Engineer: The target is a 3-hydroxyisobutyrate dehydrogenase-like NAD-binding domain-containing protein from leotiomyceta: MGRKILRVGPEPYQVLLLKTTSNFLMAGLMELVAEAHVLAEKTGLGSAPLEELLKENFGPVIYTDSIRMTTGVYAPPIGEKPWSEVGLAIKDVGHDVEMAEQCGCSLPAGELALRHLKQAKLWGDKEGRSLDSTSVYGIVREEAGLDFETDLVKEKCRSRKD

The starting nanobody, numbered sequentially along its chain, is: QVQLVESGGGLAKPGGSLRLSCVATGTINLIIIMGWYRQAPGKDRELVAEILHNGGTNYADSVKGRFTISRDDAKNAVYLQMSDLKSEDTAVYYCNILQLTPGGSFGGYDGYWGQGTRVTVSS

Computed backbone of the complex, before any changes:
Amino acid sequence: MGRKILRVGPEPYQVLLLKTTSNFLMAGLMELVAEAHVLAEKTGLGSAPLEELLKENFGPVIYTDSIRMTTGVYAPPIGEKPWSEVGLAIKDVGHDVEMAEQCGCSLPAGELALRHLKQAKLWGDKEGRSLDSTSVYGIVREEAGLDFETDLVKEKCRSRKD
Amino acid sequence: QVQLVESGGGLAKPGGSLRLSCVATGTINLIIIMGWYRQAPGKDRELVAEILHNGGTNYADSVKGRFTISRDDAKNAVYLQMSDLKSEDTAVYYCNILQLTPGGSFGGYDGYWGQGTRVTVSS
Repeated sequence: MGRKILRVGPEPYQVLLLKTTSNFLMAGLMELVAEAHVLAEKTGLGSAPLEELLKENFGPVIYTDSIRMTTGVYAPPIGEKPWSEVGLAIKDVGHDVEMAEQCGCSLPAGELALRHLKQAKLWGDKEGRSLDSTSVYGIVREEAGLDFETDLVKEKCRSRKD
Repeated sequence: QVQLVESGGGLAKPGGSLRLSCVATGTINLIIIMGWYRQAPGKDRELVAEILHNGGTNYADSVKGRFTISRDDAKNAVYLQMSDLKSEDTAVYYCNILQLTPGGSFGGYDGYWGQGTRVTVSS
């Protein structure tokens, strides 16, 4: 009968696993914030009361994701760089999904977010634009029958395309 | 790499007024919250007032109606107009900001604190 060896700090492989798990979680949180904003718009609540609730009750990760959606950071105009390019998120979340398949489990929330990240990338490529990882918001909008771009984003793009 | 510089503290009499200023310099992105906190001797630091990127404000109950926060995004500055000062307002006042940061797969945010400016209210 043997005793398990008590570990002092994480192994290097465990540090990598922890960071990988964090990645799909971040994407899943962006997906949920995007869905909440679309619901707020469709019900007539509006983004402002929802974003205030997110600040008060959900902490800075959720609140800053919300800000990136509501201020138009999610979809920069042509020629502007995103804050966090969507392709990087696709690679990181794709790795999480591949690891889950190899270990015999699934990440349905992560897979949904990954699908929307890929769709946002394709939308951006067709438009010649580099999108932010929060651009899942544009895809969730389209799935609800709204335009990918909010009125704010359209105004920003209108002033740049001339 | 943001530096916050507070000014406008000092000595006041009860019923008097002071205006605190805080200017952010360095690598400024999108500042989403600017605020004032205070800490009296032997007490915990507490929020006094904050102003959000959309102009929304929040005040501690103890200062409502007496203090007004404002921001100037062109100068990356936040101000606290303090009126009807009371001895209970005696504290070190700290500027605080939260801003978005670019980079990585998901971006981030950082918070910064000023060094503080002393306010003393005594008869």

Analyst: Every structure and every rise, fall or tie discussed here is computed rather than measured.

Engineer: What happens with I33L in CDR1, E50D in CDR2, and G104E and F106L in CDR3?

Analyst: That design ranks far lower than the start, and no reliable binding pose emerges. Originally, I33 rests against the target's Y63, E50 forms a salt bridge with its K55, and F106 sits among its N23, M26, A27, M30 and A89. Shorter side chains might weaken those contacts, and G104E adds bulk and charge near the target's E85, but no single cause can be identified.

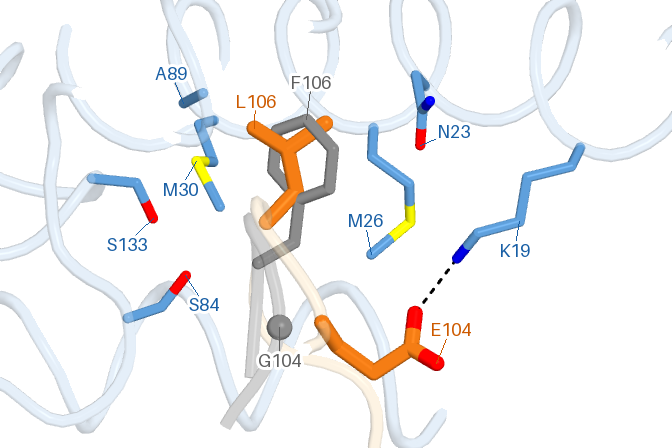
F106L and G104E near the target's M26, M30 and S84, with old side chains gray, new ones orange and target residues blue. Only one of the repeated predictions is pictured each time, with dashes for its possible hydrogen bonds; some don't hold up in repeat predictions, and the text doesn't count them.

Engineer: How about T101R alone, in CDR3?

Analyst: It ranks higher and becomes the best design so far. Threonine and arginine both only graze the target's W83. The neighboring binder residue L100 gains contact with the target's R68, so the benefit may be indirect, through how the loop settles.

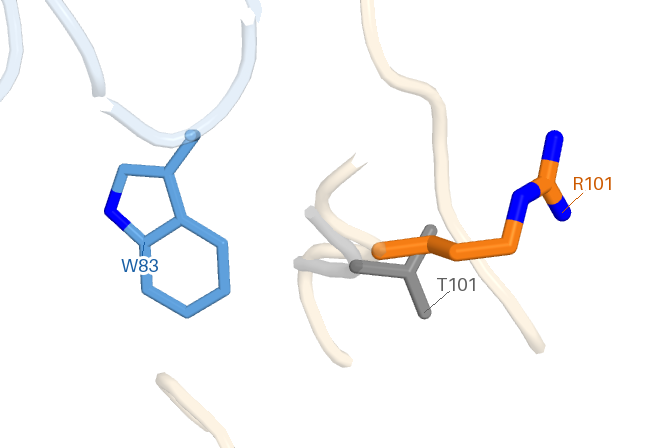
T101R beside the target's W83.

Engineer: With R101 in place, what do S105G and Y109H do in CDR3?

Analyst: The ranking is essentially unchanged, so neither is adopted. Glycine gives up serine's hydrogen bonds to the target's L88 and D92, while the binder's G104 gains a backbone hydrogen bond with the target's E85, perhaps compensating. Histidine lies against the target's P60, V61 and T64 as tyrosine does, suggesting that another flat ring can serve here.

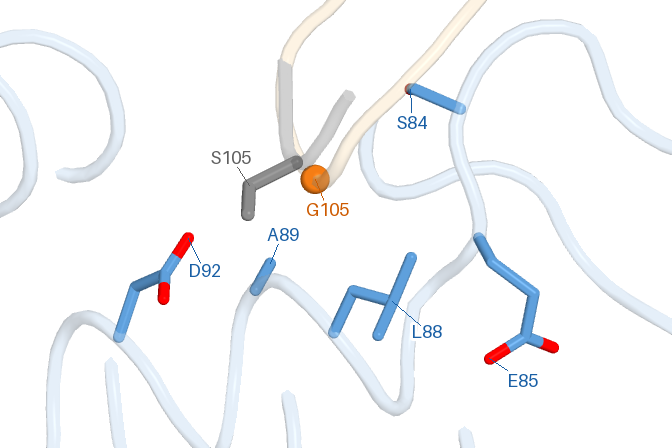
S105G near the target's E85, L88 and D92.

Engineer: And I32L in CDR1 with P102Q, F106W and Y109S in CDR3?

Analyst: Together they rank lower than the best design so far. Tryptophan keeps phenylalanine's contacts and adds a hydrogen bond to the target's N23, and Q102 still touches its W83. However, L32 trades the target's Y63 for T64, and S109 hydrogen-bonds to T64 but no longer reaches P60 or V61. The binder's H53 also loses its hydrogen bond to the target's E51. Removing the ring at 109 is one plausible cost.

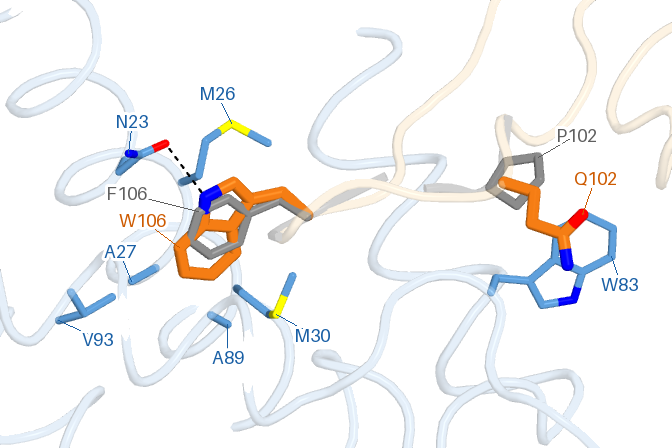
F106W and P102Q with the target's N23, M26, M30 and W83.

Engineer: What about G56R in CDR2 with F106G in CDR3?

Analyst: This pair ranks higher, making it the best design so far. Position 56 goes from having no stable contact to forming a salt bridge with the target's E51. G106 abandons the largely hydrophobic pocket around the target's M26 and M30, but its backbone hydrogen-bonds to R68 and S84, and the pose shifts. The new charge pair may outweigh the lost packing, though the effects cannot be separated.

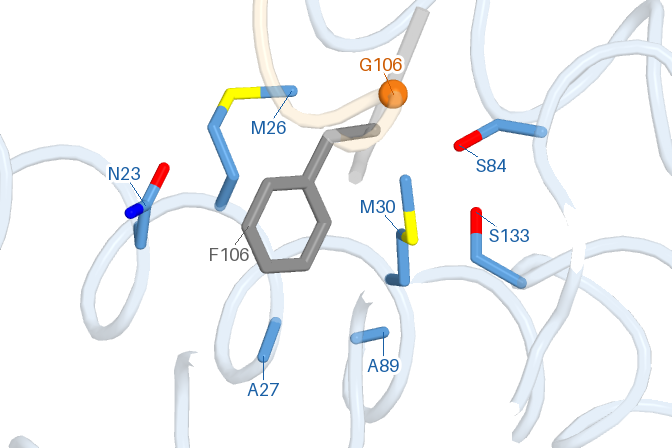
F106G among the target's M26, M30, S84 and A89.

Engineer: Building on R56 and G106, how do E50S and N54I fare in CDR2?

Analyst: They rank far lower. In the best design so far, E50 hydrogen-bonds to the target's Y63 and N54 lies against its T71. Serine has no lasting contact, and isoleucine meets the target's W83 instead as the binder shifts. The binder's I33 also leaves the target's Y63 and I67, so these polar residues may help position the neighboring loop.

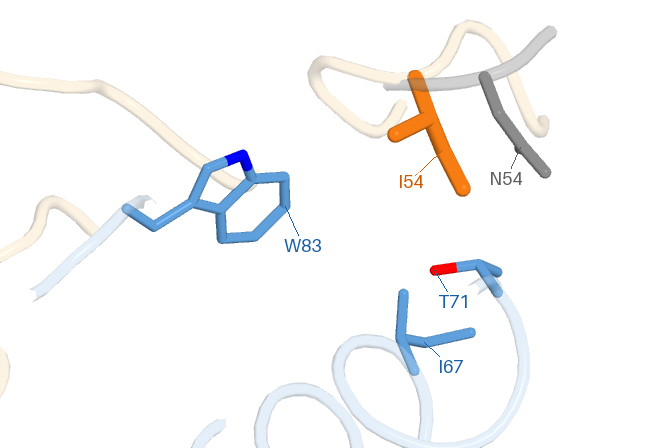
N54I with the target's I67, T71 and W83.

Engineer: What does S105A do by itself?

Analyst: The design ranks lower. Alanine still touches the target's L88, but lacks the hydroxyl that hydrogen-bonds to its D92, and the backbone bond to its S84 disappears too. In this version of CDR3, those polar links appear useful.

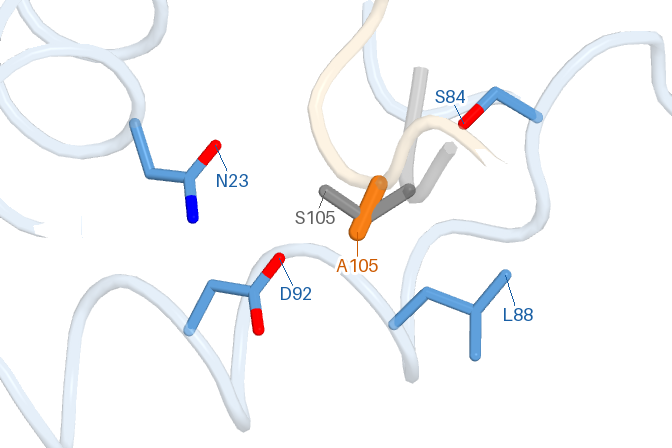
S105A near the target's S84, L88 and D92.

Engineer: And S105Y together with Y109L?

Analyst: That combination ranks far lower, with no dependable pose. Tyrosine may be too bulky for serine's place beside the target's L88 and D92. Meanwhile, Y109 in the best design so far packs against the target's M26, V61, T64 and R68 and hydrogen-bonds to D65 and R68. Leucine's side chain cannot supply those bonds.

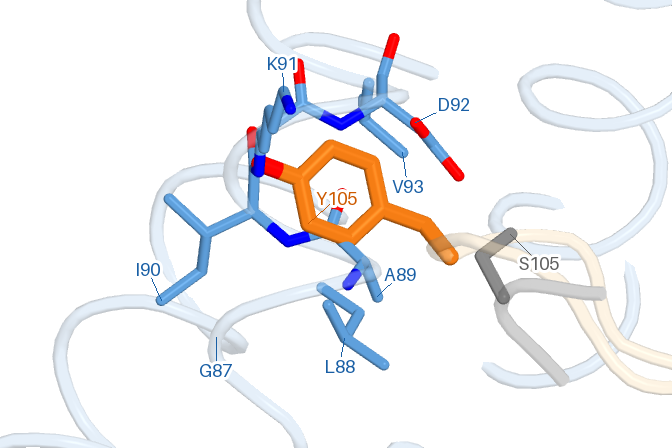
S105Y laid onto the earlier design's pose, near the target's L88, A89 and D92.

Engineer: How does L52H in CDR2 go with G106S in CDR3?

Analyst: The result ranks far lower. Serine adds hydrogen bonds to the target's N23 and D92, replacing glycine's backbone bonds to R68 and S84. Histidine touches the target's Y63 rather than I67, and the binder's I33 and E50 both lose their hold on Y63. Disruption along that helix may cost more than the new bonds return.

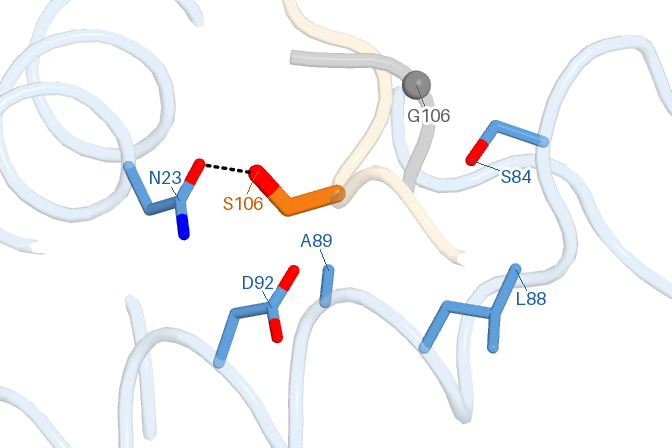
G106S near the target's N23, S84 and D92.

Engineer: Suppose CDR2 takes E50R and L52I, while CDR3 takes L98E and G108Y?

Analyst: It ranks far lower, and the prediction settles on no convincing pose. E50R reverses the charge of a residue that bonds to the target's Y63, and L52I reshapes a contact with its I67. L98E puts a charge where leucine packs against the target's T64, and G108Y adds a large ring where glycine just brushes its M26. Any of these could contribute.

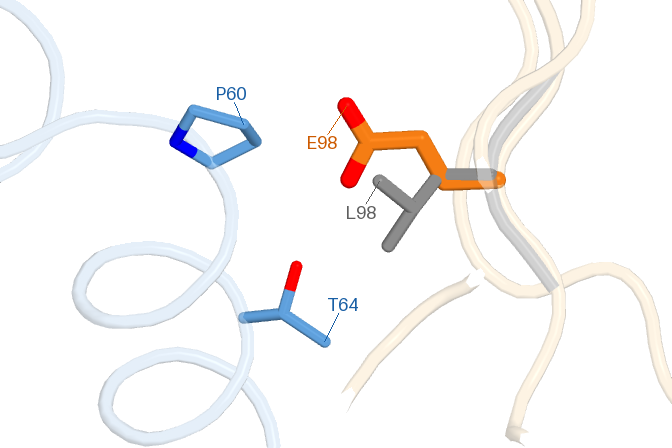
L98E laid onto the earlier design's pose, beside the target's P60 and T64.

Engineer: What comes of N58D in CDR2 with Y109L?

Analyst: This design ranks far lower, too. Aspartate loses asparagine's hydrogen bond to the target's Y63. Of tyrosine's partners on the target, leucine keeps only T64. The pose shifts, and the binder's I32 and I33 lose contacts along that helix. Both designs containing Y109L fall sharply, which points to the tyrosine's importance, although neither isolates it.

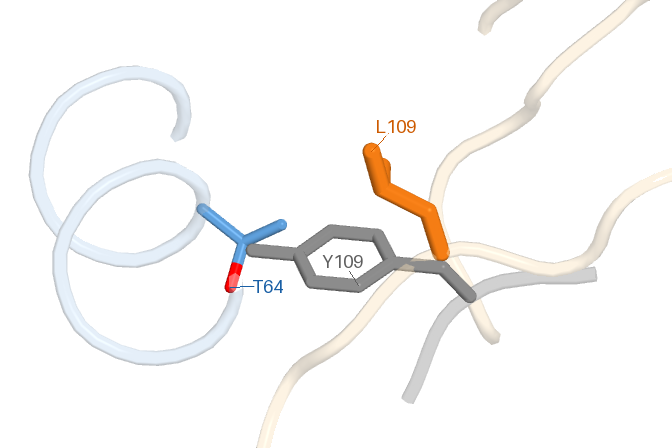
Y109L beside the target's T64, with the old binder laid onto the new pose.

Engineer: What about just I33V in CDR1?

Analyst: Valine ranks lower. Isoleucine packs against the target's Y63 and I67, whereas valine, a carbon shorter, hardly reaches them. The binder's I32 and L98 pick up contacts, but apparently not enough to compensate. Reach seems to matter here as well as hydrophobicity.

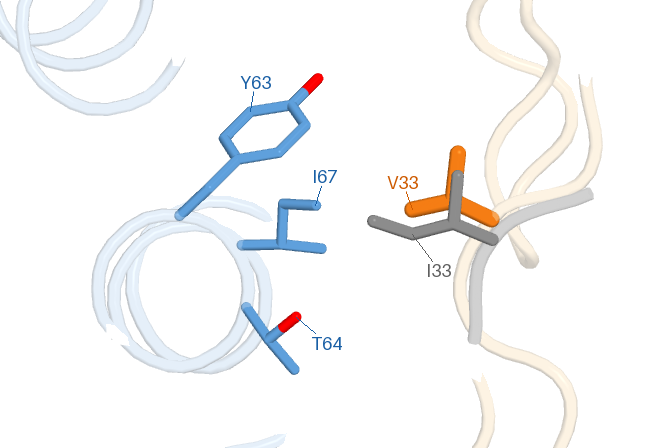
I33V facing the target's Y63, T64 and I67.

Engineer: Now take L30R in CDR1 with L98F, S105A and G106F in CDR3. Where does that land?

Analyst: It ranks higher and is now the best design so far. R30 lies against the target's W83, as leucine does. F98 extends leucine's contact with the target's T64 to P60 and V61, and F106 refills the pocket lined by its M26, A27, M30, A89 and V93. A105 lacks the bond to the target's D92 but keeps the backbone bond to S84. Since S105A alone ranks lower, the added aromatic packing may offset its cost or change what that position needs.

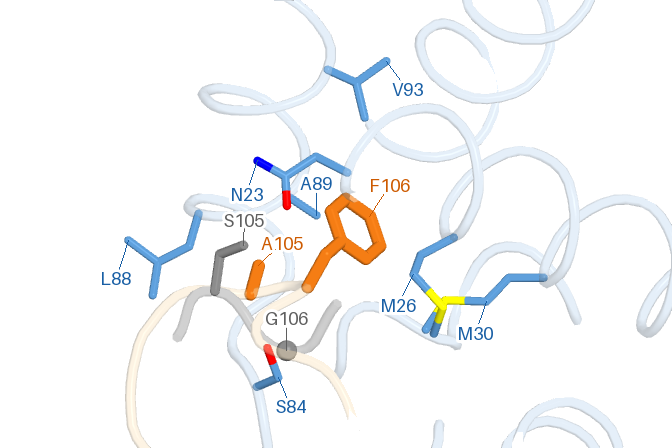
G106F and S105A near the target's M26, M30, L88 and V93.

Engineer: With all those carried forward, what does R56P do in CDR2?

Analyst: It ranks lower. Proline makes no steady contact, so the salt bridge to the target's E51 is gone, and the binder's N58 loses its hydrogen bond to the target's Y63. This supports a role for the arginine, though proline may also distort the loop.

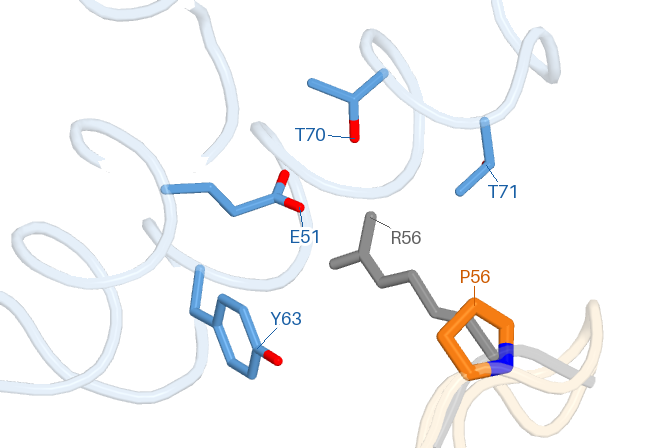
R56P near the target's E51 and Y63.

Engineer: How about R30L and I32P in CDR1, with F98V and F106I in CDR3?

Analyst: The two designs rank about level, and the best design so far stays. L30 still meets the target's W83, and P32 keeps T64 and W83 but loses I67. V98 only skims the target's P60 and T64, while I106 occupies much of the pocket without reaching V93 or S133. The binder's Y109 gains packing against the target's D65, but the contacts don't really explain the tie.

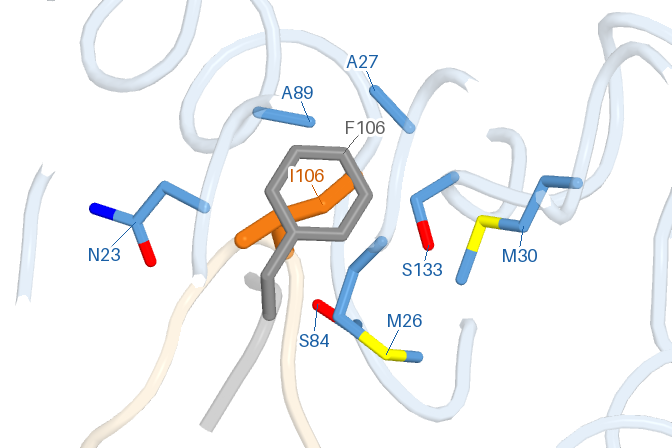
F106I among the target's M26, A27, M30 and A89.

Engineer: And R30L with R56S, F98A and Y109V?

Analyst: That design ranks far lower and yields no trustworthy pose. Serine cannot form a salt bridge with the target's E51, alanine offers little to its P60 and V61, and valine lacks tyrosine's ring and hydroxyl. Because R30L and a smaller residue at 98 are tolerated in the previous design, the mutations at 56 and 109 are likelier causes.

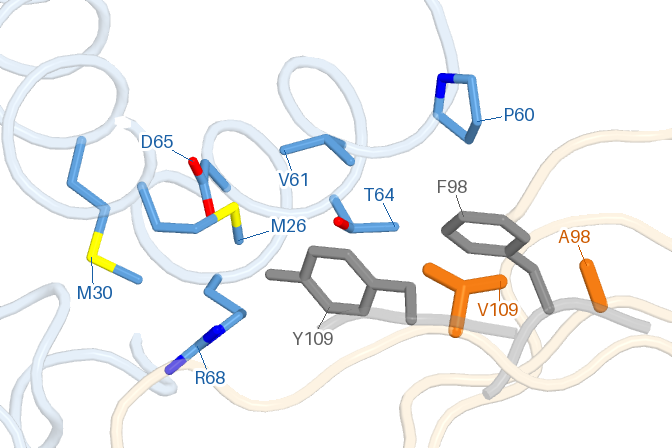
Y109V and F98A near the target's P60, V61, D65 and R68.

Engineer: Which design is best overall?

Analyst: The one carrying L30R, G56R, L98F, T101R and S105A, with the original F106 restored. It ranks far higher than the start, and its interface is predicted with confidence.

Its sequence is: QVQLVESGGGLAKPGGSLRLSCVATGTINRIIIMGWYRQAPGKDRELVAEILHNGRTNYADSVKGRFTISRDDAKNAVYLQMSDLKSEDTAVYYCNIFQLRPGGAFGGYDGYWGQGTRVTVSS

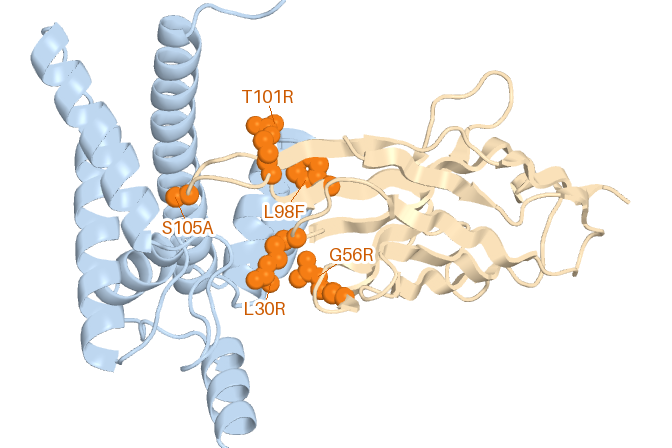
The whole final complex, with the target pale blue, the binder pale orange and side chains that differ from the start as orange spheres.

Engineer: So what does this target want from a binder?

Analyst: The predictions favor broad coverage of the target's helix from P60 to T71. On the binder, that means isoleucine at 33 and leucine at 52 against the target's I67, with E50 and N58 hydrogen-bonding to its Y63. They favor a ring at 109, particularly a tyrosine that reaches the target's D65 and R68, and an arginine at 56 opposite its E51. Arginine at 101 also helps, for less clear reasons.

The binder's F98 and F106 add hydrophobic packing, though smaller residues can be tolerated at both positions. Position 105 seems to suit a small side chain, and either leucine or arginine at 30 can lie against the target's W83.

The predictions argue against shortening I33, putting proline at 56 and, from combined mutations only, removing the ring at 109 or disturbing the binder's contacts with the target's Y63. New hydrogen bonds elsewhere do not rescue designs that lose their hold on that helix.